Editing a nanobody against a DUF6894 domain protein from Microvirga

The starting design is a 122-residue nanobody (VHH) bound, in the model, to a DUF6894 domain-containing protein from Microvirga. All structures and binding outcomes here come from computed predictions of the complex rather than measurements. Numbering is sequential along each chain, with no antibody scheme applied.

Target: MRCYFHLVNSHETIPDDVGIEVTDLTTAKDHALQAIEDIREEAIQLGASWQGWRLDIVDPSGNILLSIPLDPPLHSVGSFWKN

Starting design: QVQLQESGGGSVQAGGSLKLSCAASGRTLSSYSVGWFRQAPGQDREFVATISRRGRTIYADSVKGRFTISRDNAKNTGYLQMNSLKPEDTAVYYCAASKYGRLVFSPKNSYWGQGTQVTVSS

Predicted structure:
């Protein structure tokens, strides 16, 4: 299956126009998590922020198969209210 | 502005080896992820391999174990070592540079070379 990896926030999309042939979504997710780790590490080193960005794994029909945030959660309602 | 030029393509018999180079001019390649892609006539461009700014790699399943991507930032050059070549590897090979990690390449947000032909005969 072919998967595309777009960087997206509320205002813009930085598209992946080539994609990668993968056997399954688990393989696509592993690639995405490795790429996100790179982006996060570079952001720390450069003092940059990807707050509000996510990486979307998309099929050839444009369906979002998985959406992975680039930033860690800054706030959890469950933590605040229950603990 | 970064300009990319591929070299090292050519004709080999199946089982042979080639090493492709991607020379960058202008500013430093060290600010970019580098990718290798290929395209056979009448087919879509295919991902081959990428290497991050820090040297982490992803390979297409079809080339894993046979191809090795590398980079030499001091020489401002990326490389693709291709071993155990098969007729199915015949294509024009393109290098690319992207600011957006090792998975996000496009005509608009990436720099692309002109391509080098690789032909593998049986």
């Amino acid at each position: 299956m072919r998967c595309y990896f777009h960087l997206v926030n509320s205002h813009e999309t930085i598209p992946d126009d080539v994609g990668i042939e993968v056997t399954d979504l688990t393989t696509a997710k592993d690639h995405a998590l490795q790429a996100i780790e790179d982006i996060r590490e570079e952001a720390i080193q450069l003092g940059a922020s990807w707050q509000g960005w996510r990486l979307d794994i998309v099929d050839p029909s444009g369906n979002i198969l998985l959406s992975i945030p680039l930033d860690p959660p800054l706030h959890s309602v469950g933590s605040f209210w229950k603990n | 502005q970064v300009q990319l030029q591929e070299s090292g393509g050519g004709s080999v018999q199946a089982g042979g080896s080639l090493k492709l180079s991607c020379a960058a001019s202008g500013r430093t390649l060290s600010s970019y992820s580098v990718g290798w892609f290929r395209q056979a006539p009448g087919q879509d461009r295919e991902f081959v391999a990428t290497i991050s700014r820090r040297g982490r790699t992803i390979y297409a399943d079809s080339v894993k174990g046979r191809f090795t991507i590398s980079r030499d930032n001091a020489k401002n050059t990326g490389y693709l070592q291709m071993n155990s070549l098969k007729p199915e590897d015949t294509a024009v090979y393109y290098c690319a540079a992207s600011k957006y990690g090792r998975l996000v390449f496009s005509p608009k947000n990436s720099y692309w070379g002109q391509g080098t032909q690789v032909t593998v005969s049986s």

The binder's CDR2 faces an acidic helical surface, where its R53, R54 and R56 form salt bridges with target D38, E41 and E42. CDR3 covers a more hydrophobic patch, including target F5, L7, I14 and A35, and hydrogen-bonds to the backbone of target D17. Framework residues rest against target V18 and I20. Each round edits the working design, meaning the best one so far.

1. The edits are R56S, Y100E and R102I. R56 pairs with target D38 and E41, Y100 packs against target L7, I14 and W50, and R102 engages target Q34 and D38. The predicted effect on binding is neutral, so the starting design stays. S56 hydrogen-bonds to target Q34 and D38, E100 keeps only target I14, and I102 rests on target A35. New contacts may offset the lost salt bridges and ring packing.

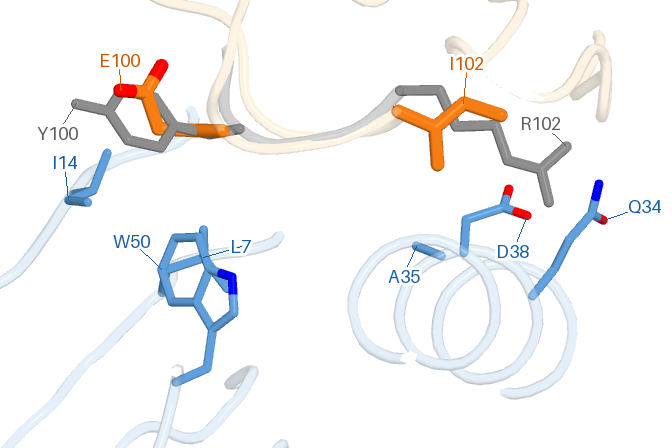
Y100E and R102I near target L7, I14, Q34, A35, D38 and W50, with old side chains gray, new ones orange and target residues blue. In every panel, a dashed line is a polar contact in that particular model; only those that persist from model to model count as bonds in the text.

2. Next come I58Q, Y100W and F105R. I58 lies against target H31, Y100 covers the patch around target L7, and F105 bonds backbone to backbone with target D17. The predicted outcome is a steep decline, and the edits are dropped. No reliable pose emerges, so contacts can't explain it. Two hydrophobic side chains turn polar while a ring grows, and any of these could be responsible.

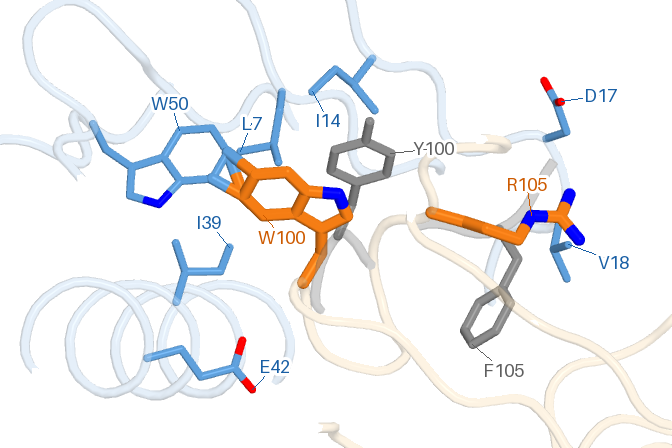
Y100W and F105R with target L7, I14, D17, V18 and W50.

3. This round tries R56K, I58V and Y100L, at residues touching the target's D38/E41 pair, H31 and L7 patch, respectively. Predicted association deteriorates sharply, and nothing is kept. The model can't place the binder with confidence. The swaps look conservative, but each shortens reach or changes shape, which may add up.

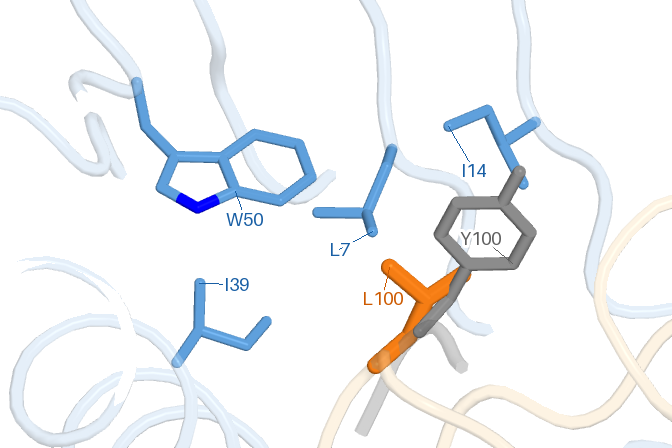
Y100L with target L7, I14, I39 and W50.

4. L103D and N109R replace a leucine nestled among target F5, H31 and A35 and an asparagine touching target I14. The binder is predicted to grip far worse, so both are discarded. There is no trustworthy pose to inspect. Burying a carboxylate in a largely hydrophobic site is usually costly, though N109R could contribute too.

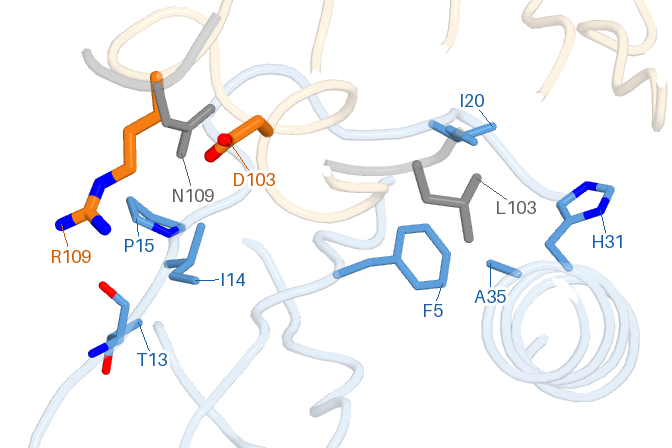
L103D and N109R, laid onto the earlier pose, with target F5, I14, H31 and A35.

5. Y100K and V104F alter two residues that share target L7 and I14, with V104 also touching target D16. The pair looks strongly unfavorable to predicted binding and is set aside. The pose becomes uncertain. Phenylalanine may be too bulky at 104, although the ring at 100 is lost at the same time.

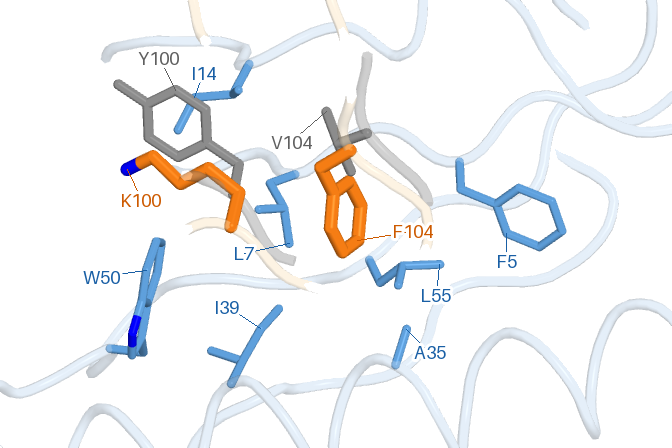
V104F and Y100K with target F5, L7, I14 and W50.

6. The edits are R53K, V104I and F105L. R53 pairs with target E42, V104 sits on target L7, I14 and D16, and F105 holds the backbone of target D17. The computed effect is severely detrimental, and the working design stands. No dependable pose is found. As in round 5, position 104 grows, which hints at crowding without isolating it.

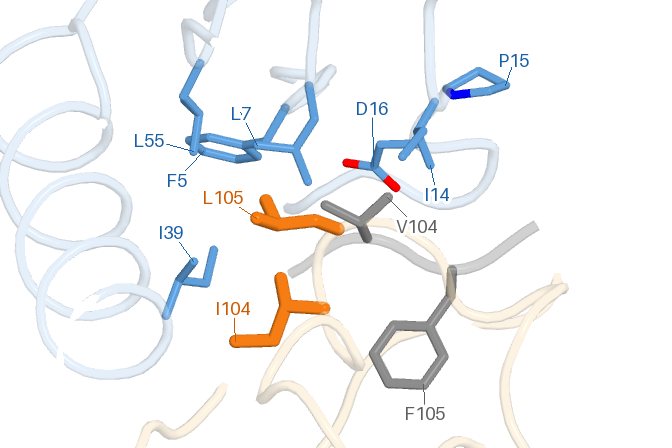
V104I and F105L with target F5, L7, I14, P15 and D16.

7. S52L and R56K both change residues that contact target D38, with R56 also reaching target E41. The predicted result is a large decline, and neither edit stays. Again the binder has no settled placement. Leucine may not fit so close to the helix, but R56K, also present in round 3, is equally suspect.

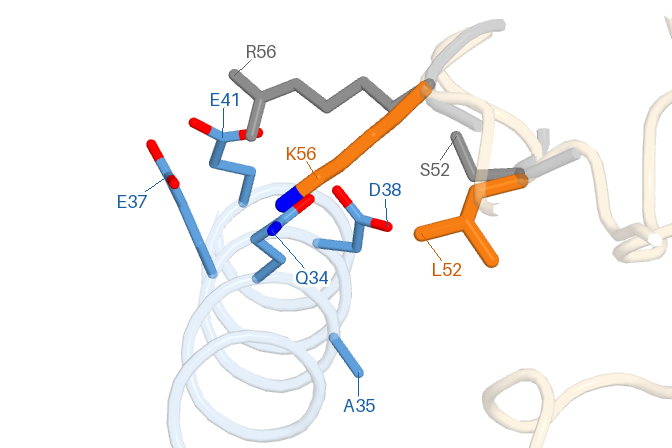
R56K and S52L, laid onto the earlier pose, with target Q34, D38 and E41.

8. R102S and F105M replace the arginine on target Q34 and D38 and the phenylalanine beside target D17. Association deteriorates in the model, so they are dropped. S102 only grazes target A35 and D38, while M105 loses the backbone bond and just skims the target's loop. R56 also lets go of target E41, and framework W112 of target V18. The interface appears to loosen on both sides.

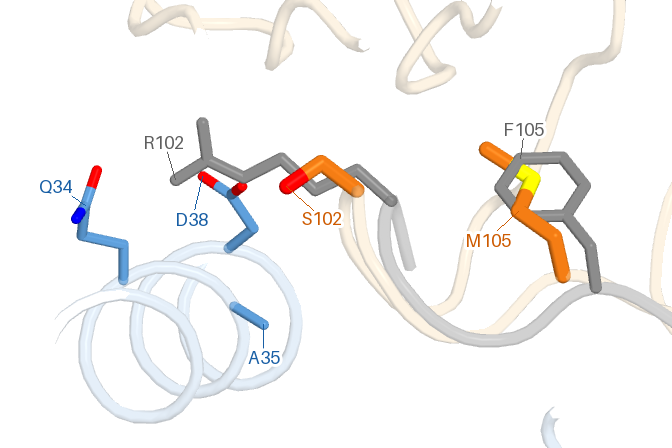
F105M and R102S with target Q34, A35 and D38.

9. This round combines R53Q, at the salt bridge to target E42, with F105L, at the backbone bond to target D17. The predicted grip is worse, and the working design is unchanged. Q53 still touches target E42 but has no charge to pair with it, a plausible cost. L105 keeps the backbone bond and meets target V18, while binder S106 shifts from target D17 to P15.

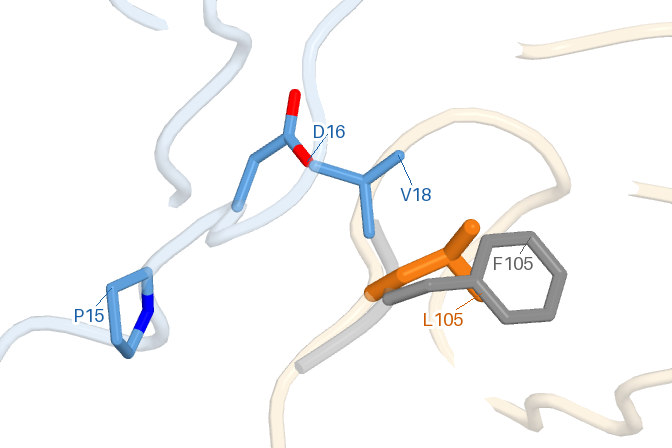
F105L with target P15, D16 and V18.

10. Y100P and S106D change residues resting on the target's L7 patch and D17, respectively. They appear highly unfavorable to computed binding and are discarded. With no credible pose, the reasons are guesses: proline could distort CDR3, and the new aspartate could repel target D17.

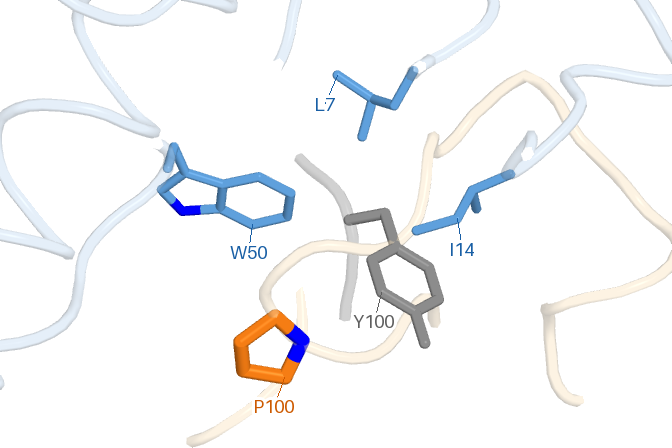
Y100P, laid onto the earlier pose, with target L7, I14 and W50.

11. Next are F105V, at the backbone link to target D17, and N109W, beside target I14. The predicted effect is strongly detrimental, so neither is kept. The model gives no firm pose. Tryptophan may crowd its site, or the phenylalanine may be needed to support the shape of CDR3.

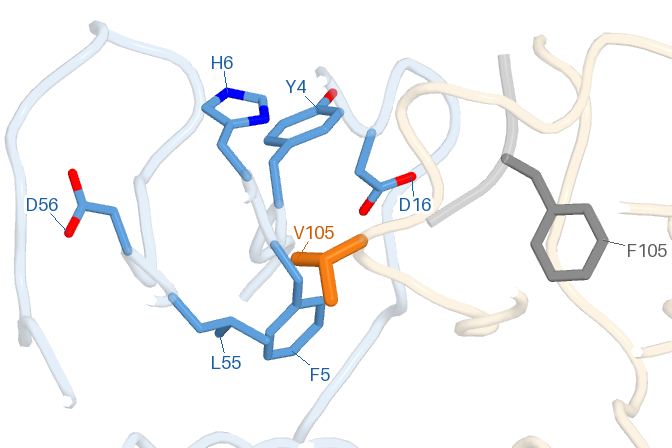
F105V, laid onto the earlier pose, with target Y4, F5, H6 and D16.

12. Y100F removes the hydroxyl from the ring on target L7, I14 and W50, and P107E replaces a proline touching target D17. The predicted outcome is an improvement, and this becomes the working design. F100 keeps the same partners, and E107 makes a backbone hydrogen bond to target D17. Proline has no amide hydrogen to donate, so replacing it may permit that bond, though the two edits aren't tested separately.

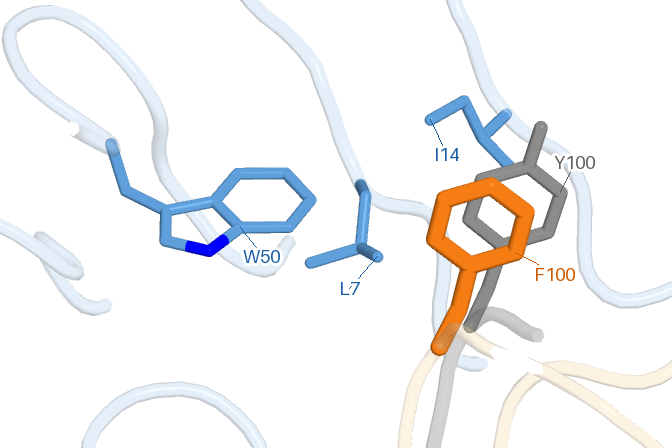
Y100F with target L7, I14 and W50.

13. The edits are S52G and R102I. S52 now only brushes target D38, while R102 hydrogen-bonds to target Q34 and pairs with D38. Predicted association improves, and both carry forward. I102 packs against target Q34, A35 and D38. G52 stays marginal, and binder R56 settles against target D38. Snug nonpolar packing on the helix seems able to replace the salt bridge, which also fits round 1 and the weak contact of serine in round 8.

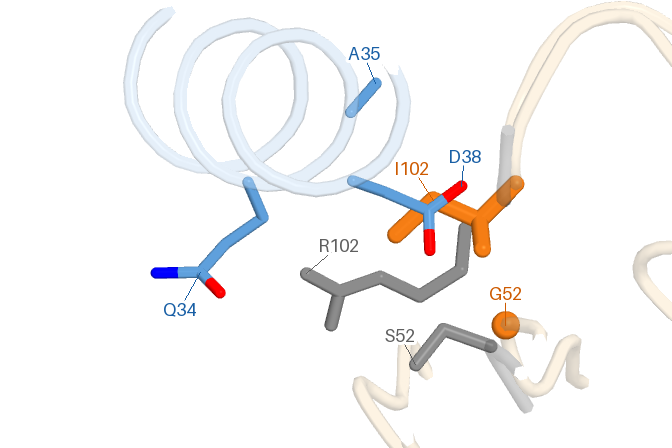
R102I and S52G with target Q34, A35 and D38.

14. R54T and E107K replace an arginine bonded to target E41 and Q45 and the glutamate whose backbone holds target D17. The modelled grip is worse, so both are dropped. K107 keeps the backbone bond. T54 hydrogen-bonds to target E41 but loses the salt bridge and the reach to target Q45, which is the likelier cost.

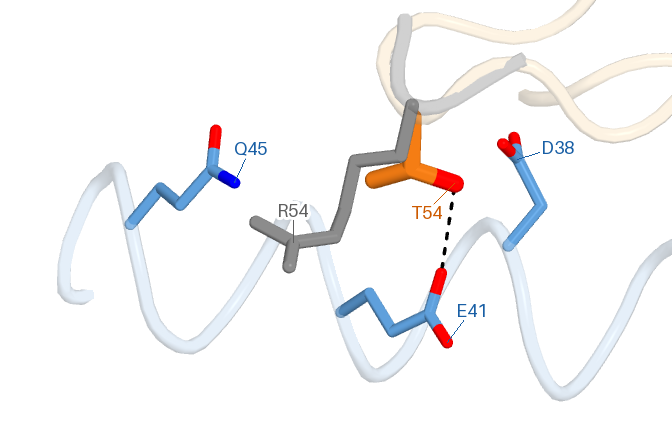
R54T with target D38, E41 and Q45.

15. This round tries R53K, V104S and N109D. R53 now rests on target E42 without a salt bridge, V104 touches target L7, I14 and D16, and N109 touches target I14. The set looks favorable to predicted binding and becomes the working design. K53 forms a salt bridge with target E42, a possible source of the gain, which suggests R53K wasn't the main problem in round 6. S104 and D109 make only light contact, and F100 loses target L7, so the contacts explain the result only partly.

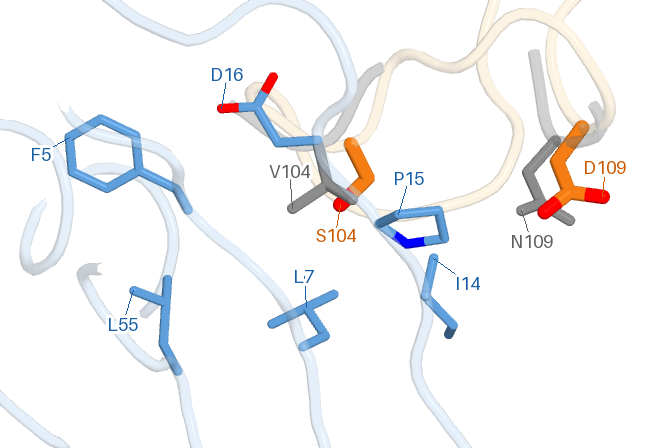
V104S and N109D with target F5, L7, I14, P15 and D16.

16. K53D and Y59L change the lysine paired with target E42 and a tyrosine that just brushes target H31. The computed effect is detrimental, and the working design stays. D53 puts negative charge near target D38 and E42, so repulsion probably replaces attraction. L59 makes no lasting contact with the target.

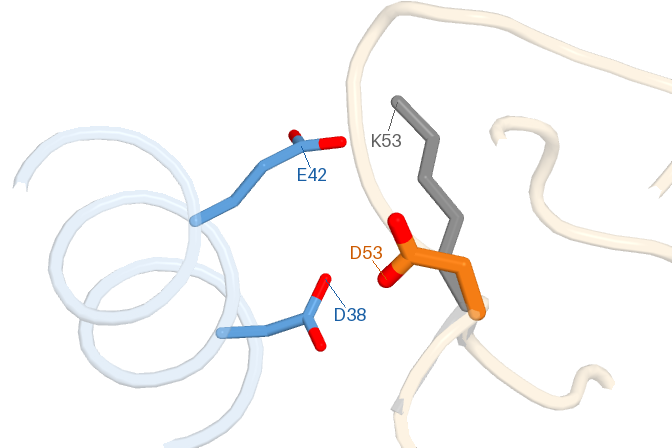
K53D with target D38 and E42.

The best design overall comes from round 15 and carries S52G, R53K, Y100F, R102I, V104S, P107E and N109D. Its modelled interface is confident, and it is predicted to bind far better than the start.

Final design: QVQLQESGGGSVQAGGSLKLSCAASGRTLSSYSVGWFRQAPGQDREFVATIGKRGRTIYADSVKGRFTISRDNAKNTGYLQMNSLKPEDTAVYYCAASKFGILSFSEKDSYWGQGTQVTVSS

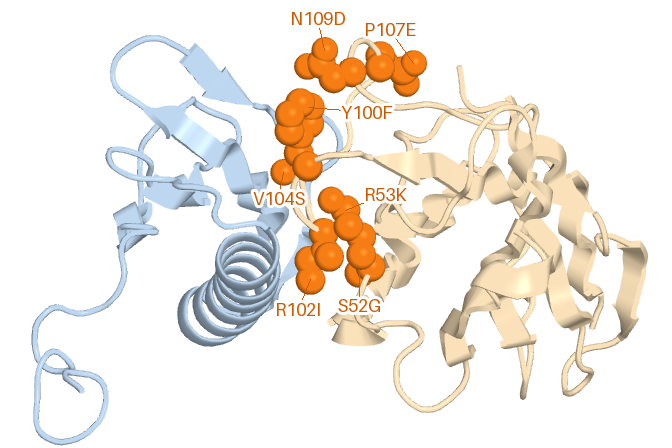
The final complex, with the target pale blue, the binder pale orange and side chains that differ from the start as orange spheres.

So what does this target want? Since the edits came in groups, preferences at single positions are inferences. The predictions favor long, positive side chains in CDR2 facing target E41 and E42: lysine at 53 and arginine at 54 and 56, although serine at 56 is tolerated in one combination. They also favor hydrophobic packing by binder I58 on target H31, F100 on target I14, I102 on target A35, and L103 among target F5, I20, H31 and A35. Binder F105 and E107 hold target D17 through backbone bonds, while framework F37 and F47 cover target V18 and I20.

The predictions favor keeping 52, 104 and 109 small. Avoid extra bulk there, acid at 53 or 103, and replacing F105, which is predicted to bind worse in every combination tried.